Side-chain changes in an antibody Fv against a Syntrophoarchaeum protein

The target was the Metanogen output domain-containing protein of Syntrophoarchaeum, possibly only one domain of it.

Target sequence: MERSRRFAREWRSIGLAKRMKWRQEKGDGMVSLITAKIVEAFGENGLDVLSAAYEEKGEEDGSKIAESLNIERADLHSAVSVIEALCIIFGIDSNFKEEGGRMTLKLDACPFEYILTLYRESLCIYYVQGLVHAINPCVKVKIVKKICEGGDHCLFQFTLSSDENASDRV

Starting Fv, numbered sequentially along each chain: VH: QVQLQETGGGLVQPGASMKLSCKASGFLFRRYYIYWVRQRPGQGLEWVAWISKFSSTADYNDKVKGRATITRDTSSNTAYLQMSSLTSEDTAVYYCARNGQHLQYWGQGTTVTVSS VL: DIVLTQTPLTLPVSPGQRATISCRASQSLVNDGENFLQWYQQKPGQPPKLLVYWASNLQSGVPARFSGSGSGTDFTLTIHPVEPEDFATYFCQQGLYMRLTFGGGTKLEIK

Folding the sequences together gives this model.
């Protein structure tokens, strides 16, 4: 969530549509800055630490959601349902489709407000990977389309893969 | 070379506890679930437990649930299996293994003998 | 839990012949179009070695004389031709929902 630096009074005095536009355009400057400074200072090692941190948070959140949903199966549908529950909880508009052993998630807006896309990689993929890997580490996550690279939506794909494919990204 | 090395086996008395270690090397330890599988003398293989990459989830065979705890320590590249209330049915070679739903890499095993 | 039943328990064969080992699951192992059945080889004093994953995919470095087949509840490991180093015990294993179970094993013996 972007934090407005000094506009709390202006926030109260302007309409809902303008307030939402401000949020969408500003992003969370602190997380953005910290991410950029870590990568600048440590390069690939910094990126590795950040990706691990986002994945760890994803696993933690996915575990809690899975427990709340009483998930008993480690199949693709169950793993992806963790993300669906998260989208519902946070009011994120999402569209899930199943296509012959593959599930896709379409998002018409960036739920991370572009914070996790300040560098070459979309760090959001590691949070999403953590969510599904709390259930099954063989779920492969791929981002096919990205709003932050000029797309009109984000499109994630989820498939089951061998351990080798799931484990050797970096 | 991917390597997994179990330690901590030996002779234990019935009712005692044990703690087994699985030291990993040659791969990025934090990127993999770790599994424990045991083999009773002259018998087949039995899954004991697994732990997720960041320890947020773990699961156990019903035969050991309530008396087994799997943990991991990323700083030492080591996973652990702790079991209490041991019986002669826990006498086995204990293996740690890596990889998702199929177990490609295995350690050499450590033998636990629970004397009657 | 899913029970895996292997037959035969002991399979005597001569080198050069075909060995066929069966594994039957108590329920279908199909998830999202894939069969979650693995085959392992184990020699005395050694850990198991993965041969086949997802019913029919040969693990890297495993000789082409090994092959897996089957679907649903019925699976087969075939070794042809059997070589002297293939005399060992073979296990099937399912990983459908991360609660792993193994078959009881088939001992391949020299005839």
């Amino acid at each position: 969530m972007e934090r407005s630096r000094r506009f709390a009074r202006e926030w109260r005095s302007i309409g809902l549509a303008k307030r939402m536009k401000w949020r969408q355009e500003k992003g969370d400057g602190m997380v953005s800055l910290i991410t950029a400074k870590i990568v600048e200072a440590f390069g690939e090692n910094g990126l590795d630490v950040l990706s691990a941190a986002y994945e760890e948070k994803g696993e933690e959140d996915g575990s809690k959601i899975a427990e709340s949903l009483n998930i008993e199966r480690a199949d693709l549908h169950s793993a992806v349902s963790v993300i669906e529950a998260l989208c519902i909880i946070f009011g994120i508009d999402s569209n899930f489709k199943e296509e012959g052993g593959r599930m896709t998630l379409k998002l018409d807006a960036c739920p991370f407000e572009y914070i996790l896309t300040l560098y070459r990689e979309s760090l959001c993929i590691y949070y999403v990977q953590g969510l599904v890997h709390a259930i099954n580490p063989c779920v492969k996550v791929k981002i096919v389309k990205k709003i932050c690279e000029g797309g009109d939506h984000c499109l994630f794909q989820f498939t089951l893969s061998s351990d080798e494919n799931a484990s050797d990204r970096v | 070379q991917v390597q997994l090395q179990e330690t901590g086996g030996g002779l234990v008395q019935p009712g005692a506890s044990m703690k087994l270690s699985c030291k990993a090397s040659g791969f990025l330890f934090r990127r993999y679930y770790i599994y424990w599988v045991r083999q009773r003398p002259g018998q087949g293989l039995e899954w004991v437990a697994w732990i997720s990459k960041f320890s947020s989830t773990a699961d156990y065979n019903d035969k050991v649930k309530g008396r087994a705890t799997i943990t991991r320590d990323t700083s030492s590249n080591t996973a652990y299996l702790q079991m209490s209330s041991l019986t002669s049915e826990d006498t086995a070679v204990y293996y740690c293994a890596r990889n998702g739903q199929h177990l490609q890499y295995w350690g050499q095993g450590t033998t636990v003998t629970v004397s009657s | 839990d899913i029970v895996l039943t292997q037959t035969p328990l002991t399979l005597p064969v001569s080198p050069g012949q075909r060995a066929t080992i069966s594994c039957r699951a108590s329920q279908s192992l199909v998830n999202d179009g894939e069969n979650f059945l693995q085959w392992y080889q184990q020699k005395p004093g050694q850990p198991p070695k993965l041969l086949v994953y997802w019913a029919s995919n040969l693990q890297s470095g495993v000789p082409a004389r090994f092959s897996g087949s089957g679907s649903g509840t019925d699976f087969t490991l075939t070794i042809h031709p059997v070589e002297p180093e293939d005399f060992a015990t073979y296990f099937c294993q399912q990983g459908l929902y991360m609660r792993l179970t193994f078959g009881g094993g088939t001992k391949l013996e020299i005839k």

All structures and binding effects described here were predicted by computation, and none was measured experimentally.

Trial 1. Heavy T57I appeared strongly detrimental to predicted binding. In the starting design, which served as the template, this CDR-H2 threonine hydrogen-bonded to the backbone of target A134. Isoleucine kept the branched shape but lacked the hydroxyl, which may explain why the variant had no reliable binding pose.

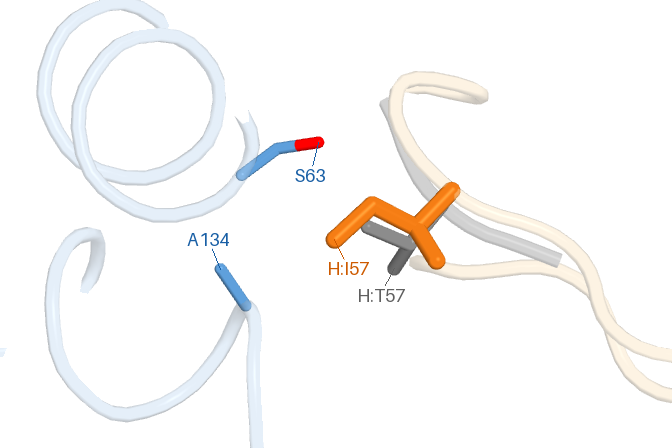
Heavy T57I overlaid on the template pose near target S63 and A134, with the old side chain gray, the new one orange and target residues blue. Only one of the repeated predictions is pictured each time, with dashes for its possible hydrogen bonds; the discussion ignores those that don't recur across predictions.

Trial 2. With heavy F54N, Q101N and H102N, the binder was predicted to grip the target far worse. Heavy F54 in CDR-H2 had lain against target E55, E56 and E59, while heavy Q101 and H102 in CDR-H3 had touched target C138 and S162, respectively. The smaller asparagines offered less packing surface, but the variant could not be placed with confidence and no single change could be blamed.

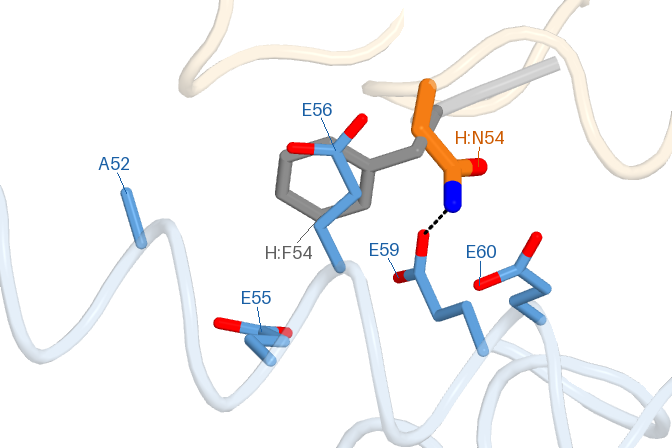
Heavy F54N with target A52, E55, E56, E59 and E60.

Trial 3. Heavy R31K, Q101G and H102R were together expected to strengthen the complex. Heavy R102 formed a salt bridge with target D163, where the histidine had rested on target S162. Heavy G101 only grazed target C138, and heavy K31 in CDR-H1 gave up the arginine's marginal contacts. Hydrogen bonds also appeared from heavy Y35 to target E164 and from heavy N99 to target D163. A positive charge plausibly suited this acidic stretch, although its effect was not isolated. This variant became the template.

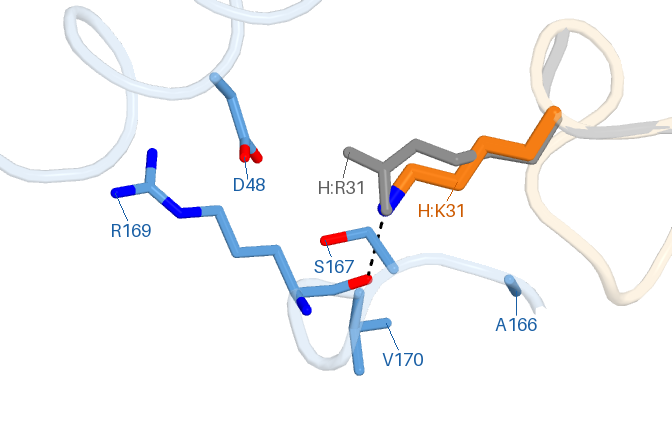
Heavy R31K with target D48, A166, S167, R169 and V170.

Trial 4. Light Y97L appeared detrimental to modelled binding. The CDR-L3 tyrosine had both packed against target R73 and hydrogen-bonded to it, whereas leucine could only pack. Heavy Y35, N99 and G100 also lost hydrogen bonds to target D163 or E164, though heavy R98 gained a salt bridge with the latter. The polar aromatic side chain seemed the better partner for arginine, and it was retained.

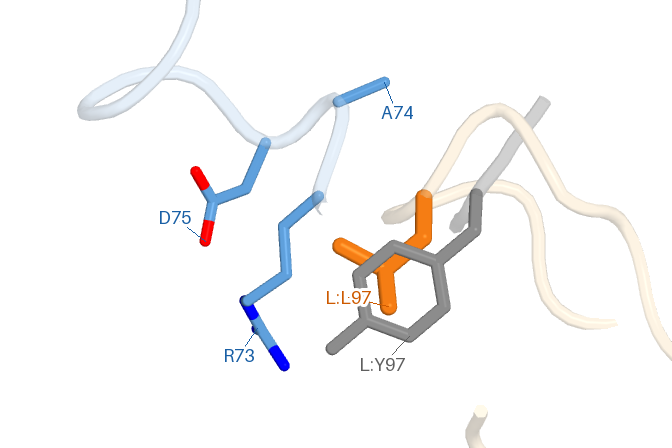
Light Y97L with target R73, A74 and D75.

Trial 5. With heavy F54D, heavy N99L and light D32S, the computed grip on the target was much poorer. No dependable pose emerged. Aspartate put a negative charge where heavy F54 had covered target glutamates, and leucine could not reproduce the side-chain hydrogen bond from heavy N99 to target D163. Light D32 in CDR-L1 had merely packed against target G101. Charge repulsion was a plausible cause, but was not tested alone.

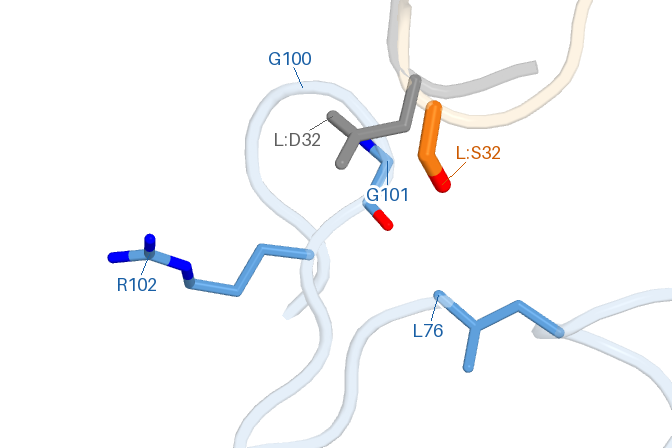
Light D32S overlaid on the template pose near target L76, G100, G101 and R102.

Trial 6. Heavy Y33H was expected to weaken the complex greatly. This CDR-H1 tyrosine had hydrogen-bonded to the backbone of target H133 and A134 and packed on target P137, while its own backbone bonded to target E164. The histidine variant had no trustworthy pose. Although aromatic and polar, histidine was probably too short to reach the target backbone as the tyrosine hydroxyl had.

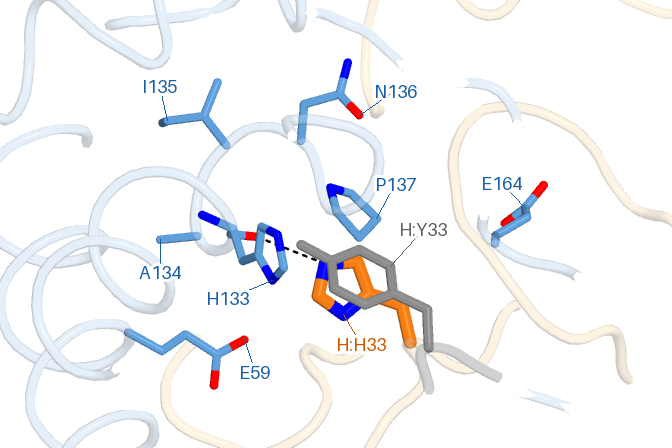
Heavy Y33H with target E59, H133 to P137, and E164.

Trial 7. Heavy G100D appeared highly detrimental in the predictions. The backbone of this CDR-H3 glycine had hydrogen-bonded to target E164, and with aspartate the binding arrangement became uncertain. A carboxylate beside that glutamate may have been repelled, or the loop may have needed the small size and flexibility of glycine.

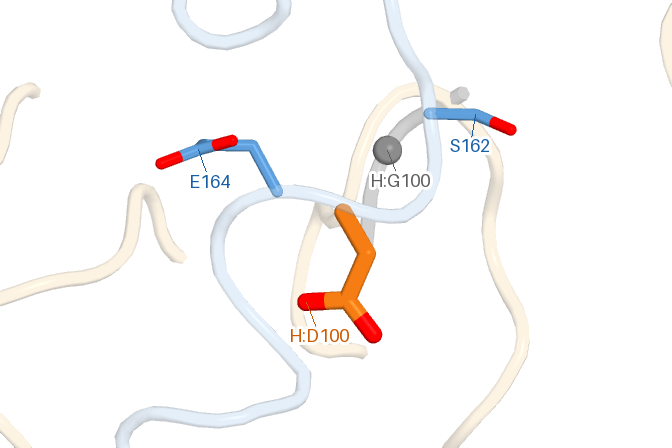
Heavy G100D with target S162 and E164.

Trial 8. With heavy T57G, the binder was modelled to hold the target far less well. Glycine lost the hydrogen bond to the backbone of target A134 and only brushed target E59 and S63. Heavy S56 and N99 also lost hydrogen bonds, to target S63 and D163, respectively. Since a larger and a smaller replacement both fared badly, the threonine hydroxyl or its exact fit probably mattered.

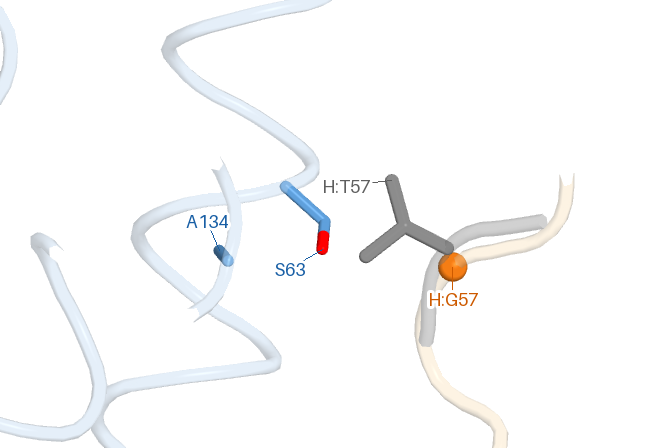
Heavy T57G with target S63 and A134.

Trial 9. Light N31S was expected to strengthen the complex. The CDR-L1 asparagine had packed against target L160, whereas serine sat against target D75 and hydrogen-bonded to it. A short hydroxyl donor apparently suited this loop aspartate. Heavy L28 and Y32 also engaged target D168, the tyrosine through a hydrogen bond, while heavy Y35 and S56 lost bonds to target E164 and S63, respectively. The change was carried into the template.

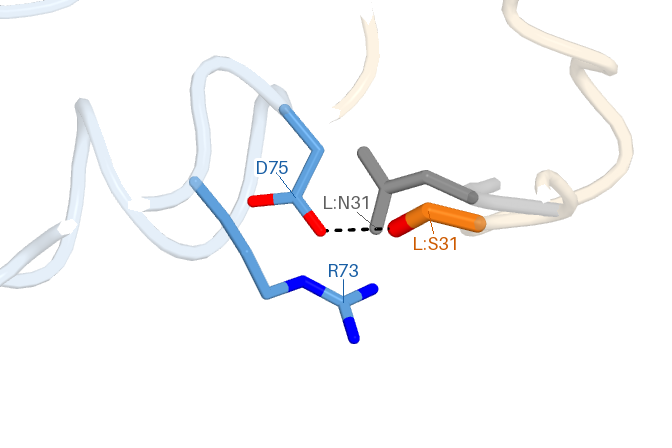
Light N31S with target R73 and D75, the earlier binder overlaid on the new pose.

Trial 10. Heavy G101Y appeared beneficial to predicted binding. Glycine had only skimmed target N136, P137 and C138. Tyrosine packed against target A74 and N136 and hydrogen-bonded to the backbone of target I135, suggesting that it filled spare room between these loops. Heavy N99 gained packing on target P137 and light M98 on target R73, although heavy R102 lost the salt bridge it had by then formed with target E164. This variant became the template.

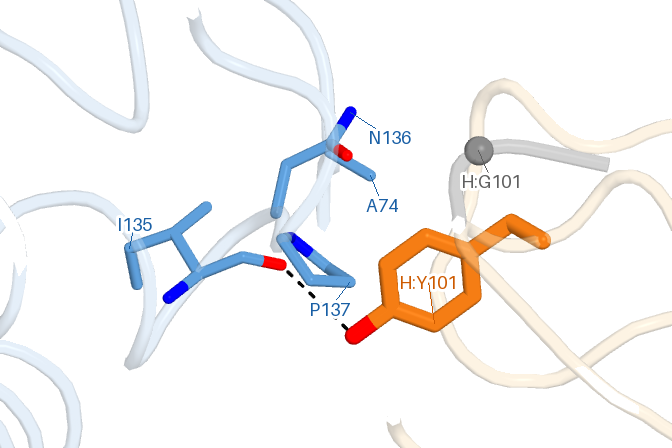
Heavy G101Y with target A74, I135, N136 and P137, the earlier binder overlaid on the new pose.

Trial 11. With heavy F54L, the predicted grip was far weaker. Leucine kept the backbone hydrogen bond to target E59 and the packing on target E56, but no longer packed against target E55 or E59. Heavy Y101 also exchanged its contacts with target A74 and I135 for target C138 and S161. Hydrophobicity alone therefore seemed insufficient, and a broad ring probably covered the aliphatic parts of these helical glutamates better. The template was unchanged.

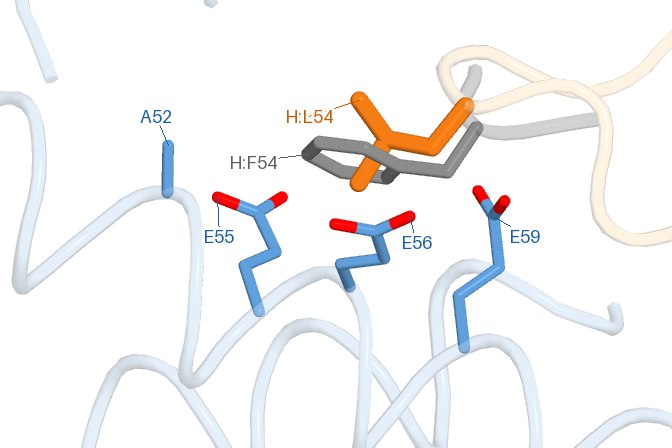
Heavy F54L with target A52, E55, E56 and E59.

Trial 12. Light S31I was expected to weaken the complex. Isoleucine still touched target D75 but could not hydrogen-bond to it. The pose shifted, heavy R98 lost its salt bridge with target E164, and heavy Y33 and Y35 bonded to that glutamate instead. With the earlier asparagine result, this suggested a preference for a small hydrogen-bond donor, and serine was kept.

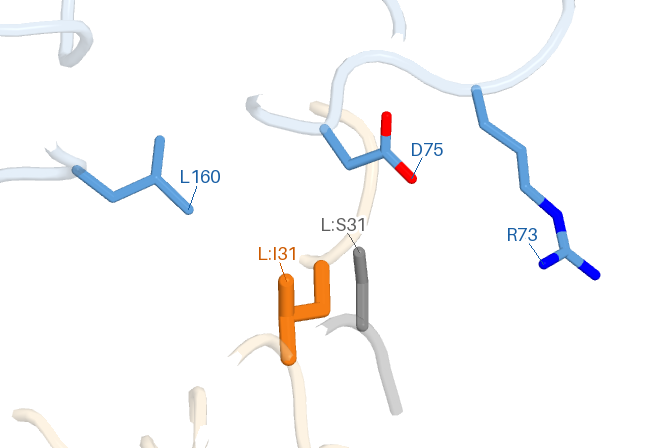
Light S31I with target R73, D75 and L160.

Trial 13. Heavy Y32N, Y33Q and F54W together appeared detrimental to computed binding. Heavy N32 lost the tyrosine's hydrogen bond to target D168, and heavy Q33 kept packing on target P137 but no longer bonded to the backbone of target H133 and A134. Heavy W54 preserved the phenylalanine's contacts and extended them to target A52. Light D32 also came close to the like-charged target D75. The shortened CDR-H1 side chains were the likelier cause, but the merit of tryptophan remained unresolved.

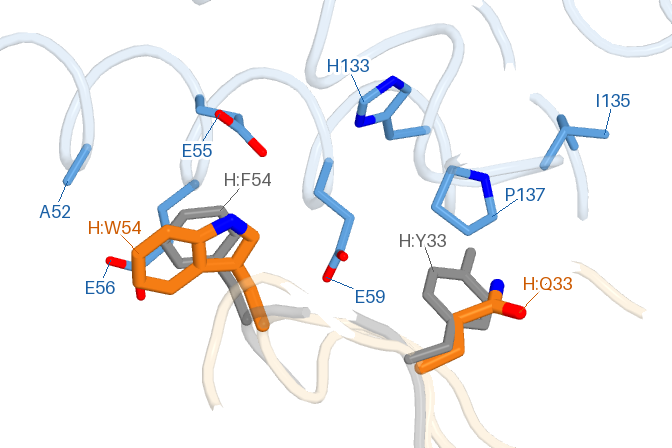
Heavy F54W and Y33Q with target A52, E55, E56, E59, H133, I135 and P137.

Trial 14. With heavy F27R, Y33E and G100A, the binder was predicted to grip much less firmly. Heavy position 27 in CDR-H1 had no lasting target contact with either residue, so contacts did not reveal its role. Heavy A100 packed on target C138, which glycine had only grazed. Heavy E33 stayed against target P137 but lost the bonds to target H133 and A134, consistent with a carboxylate being unable to donate to backbone carbonyls. The individual effects were not separated.

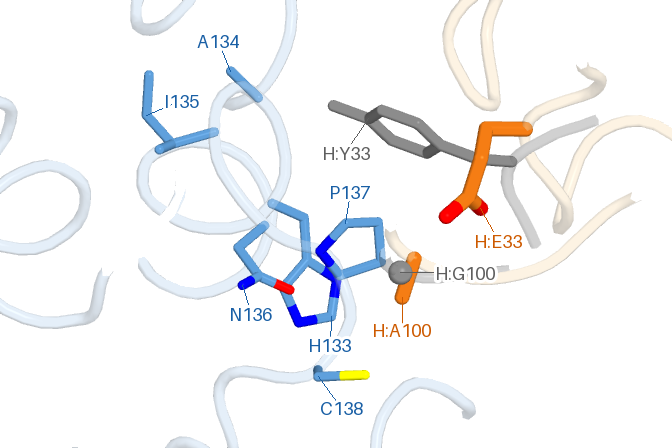
Heavy Y33E and G100A with target H133 to C138.

Trial 15. Heavy Y32P, heavy Y105I and light G95F were expected to weaken the complex substantially. Proline removed the hydrogen bond to target D168, and isoleucine in CDR-H3 lost the tyrosine's packing on target E164, which also lost its salt bridge with heavy R98. Light F95 in CDR-L3 only brushed target A74, as glycine had. Weaker contact with the acidic end of the target may have been responsible, though loop distortion was also possible. The template was kept.

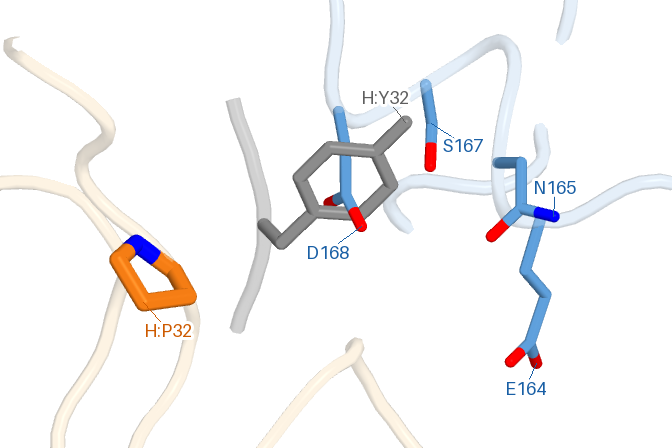
Heavy Y32P with target E164, N165, S167 and D168.

The best design came from trial 10 and was predicted, with a confidently modelled interface, to bind far better than the start. It carried heavy R31K, Q101Y and H102R, and light N31S.

Final sequence: VH: QVQLQETGGGLVQPGASMKLSCKASGFLFRKYYIYWVRQRPGQGLEWVAWISKFSSTADYNDKVKGRATITRDTSSNTAYLQMSSLTSEDTAVYYCARNGYRLQYWGQGTTVTVSS VL: DIVLTQTPLTLPVSPGQRATISCRASQSLVSDGENFLQWYQQKPGQPPKLLVYWASNLQSGVPARFSGSGSGTDFTLTIHPVEPEDFATYFCQQGLYMRLTFGGGTKLEIK

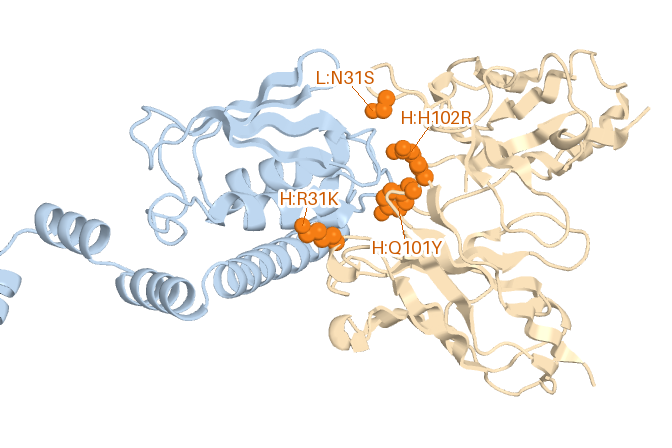
The final complex, with the target pale blue, the binder pale orange and side chains that differ from the start as orange spheres.

The predictions favored an aromatic ring at heavy 54 over the target's acidic helix, with heavy K53 pairing with target E55 and heavy S52 and S56 bonding to target E59. Threonine was preferred at heavy 57, although it finally packed on target S63 rather than bonding to target A134. Target H133 to P137 called for long aromatic hydrogen-bond donors, supplied by heavy Y33 and Y101. The target loop from E72 to D75 suited a small hydroxyl at light 31 and tyrosine at light 97. Along target S162 to D168, the favored design presented heavy R98 to E164, heavy R102 to the S162 backbone, and heavy Y32 and Y105 to D168 and E164, respectively, with support for these coming from contacts and combined changes.

The predictions disfavored shortening heavy Y33, replacing heavy F54 with leucine, and removing the hydroxyl side chains at heavy 57, light 31 or light 97. They also argued against new acidic residues facing the target's glutamates, most directly at heavy 100, where glycine was retained.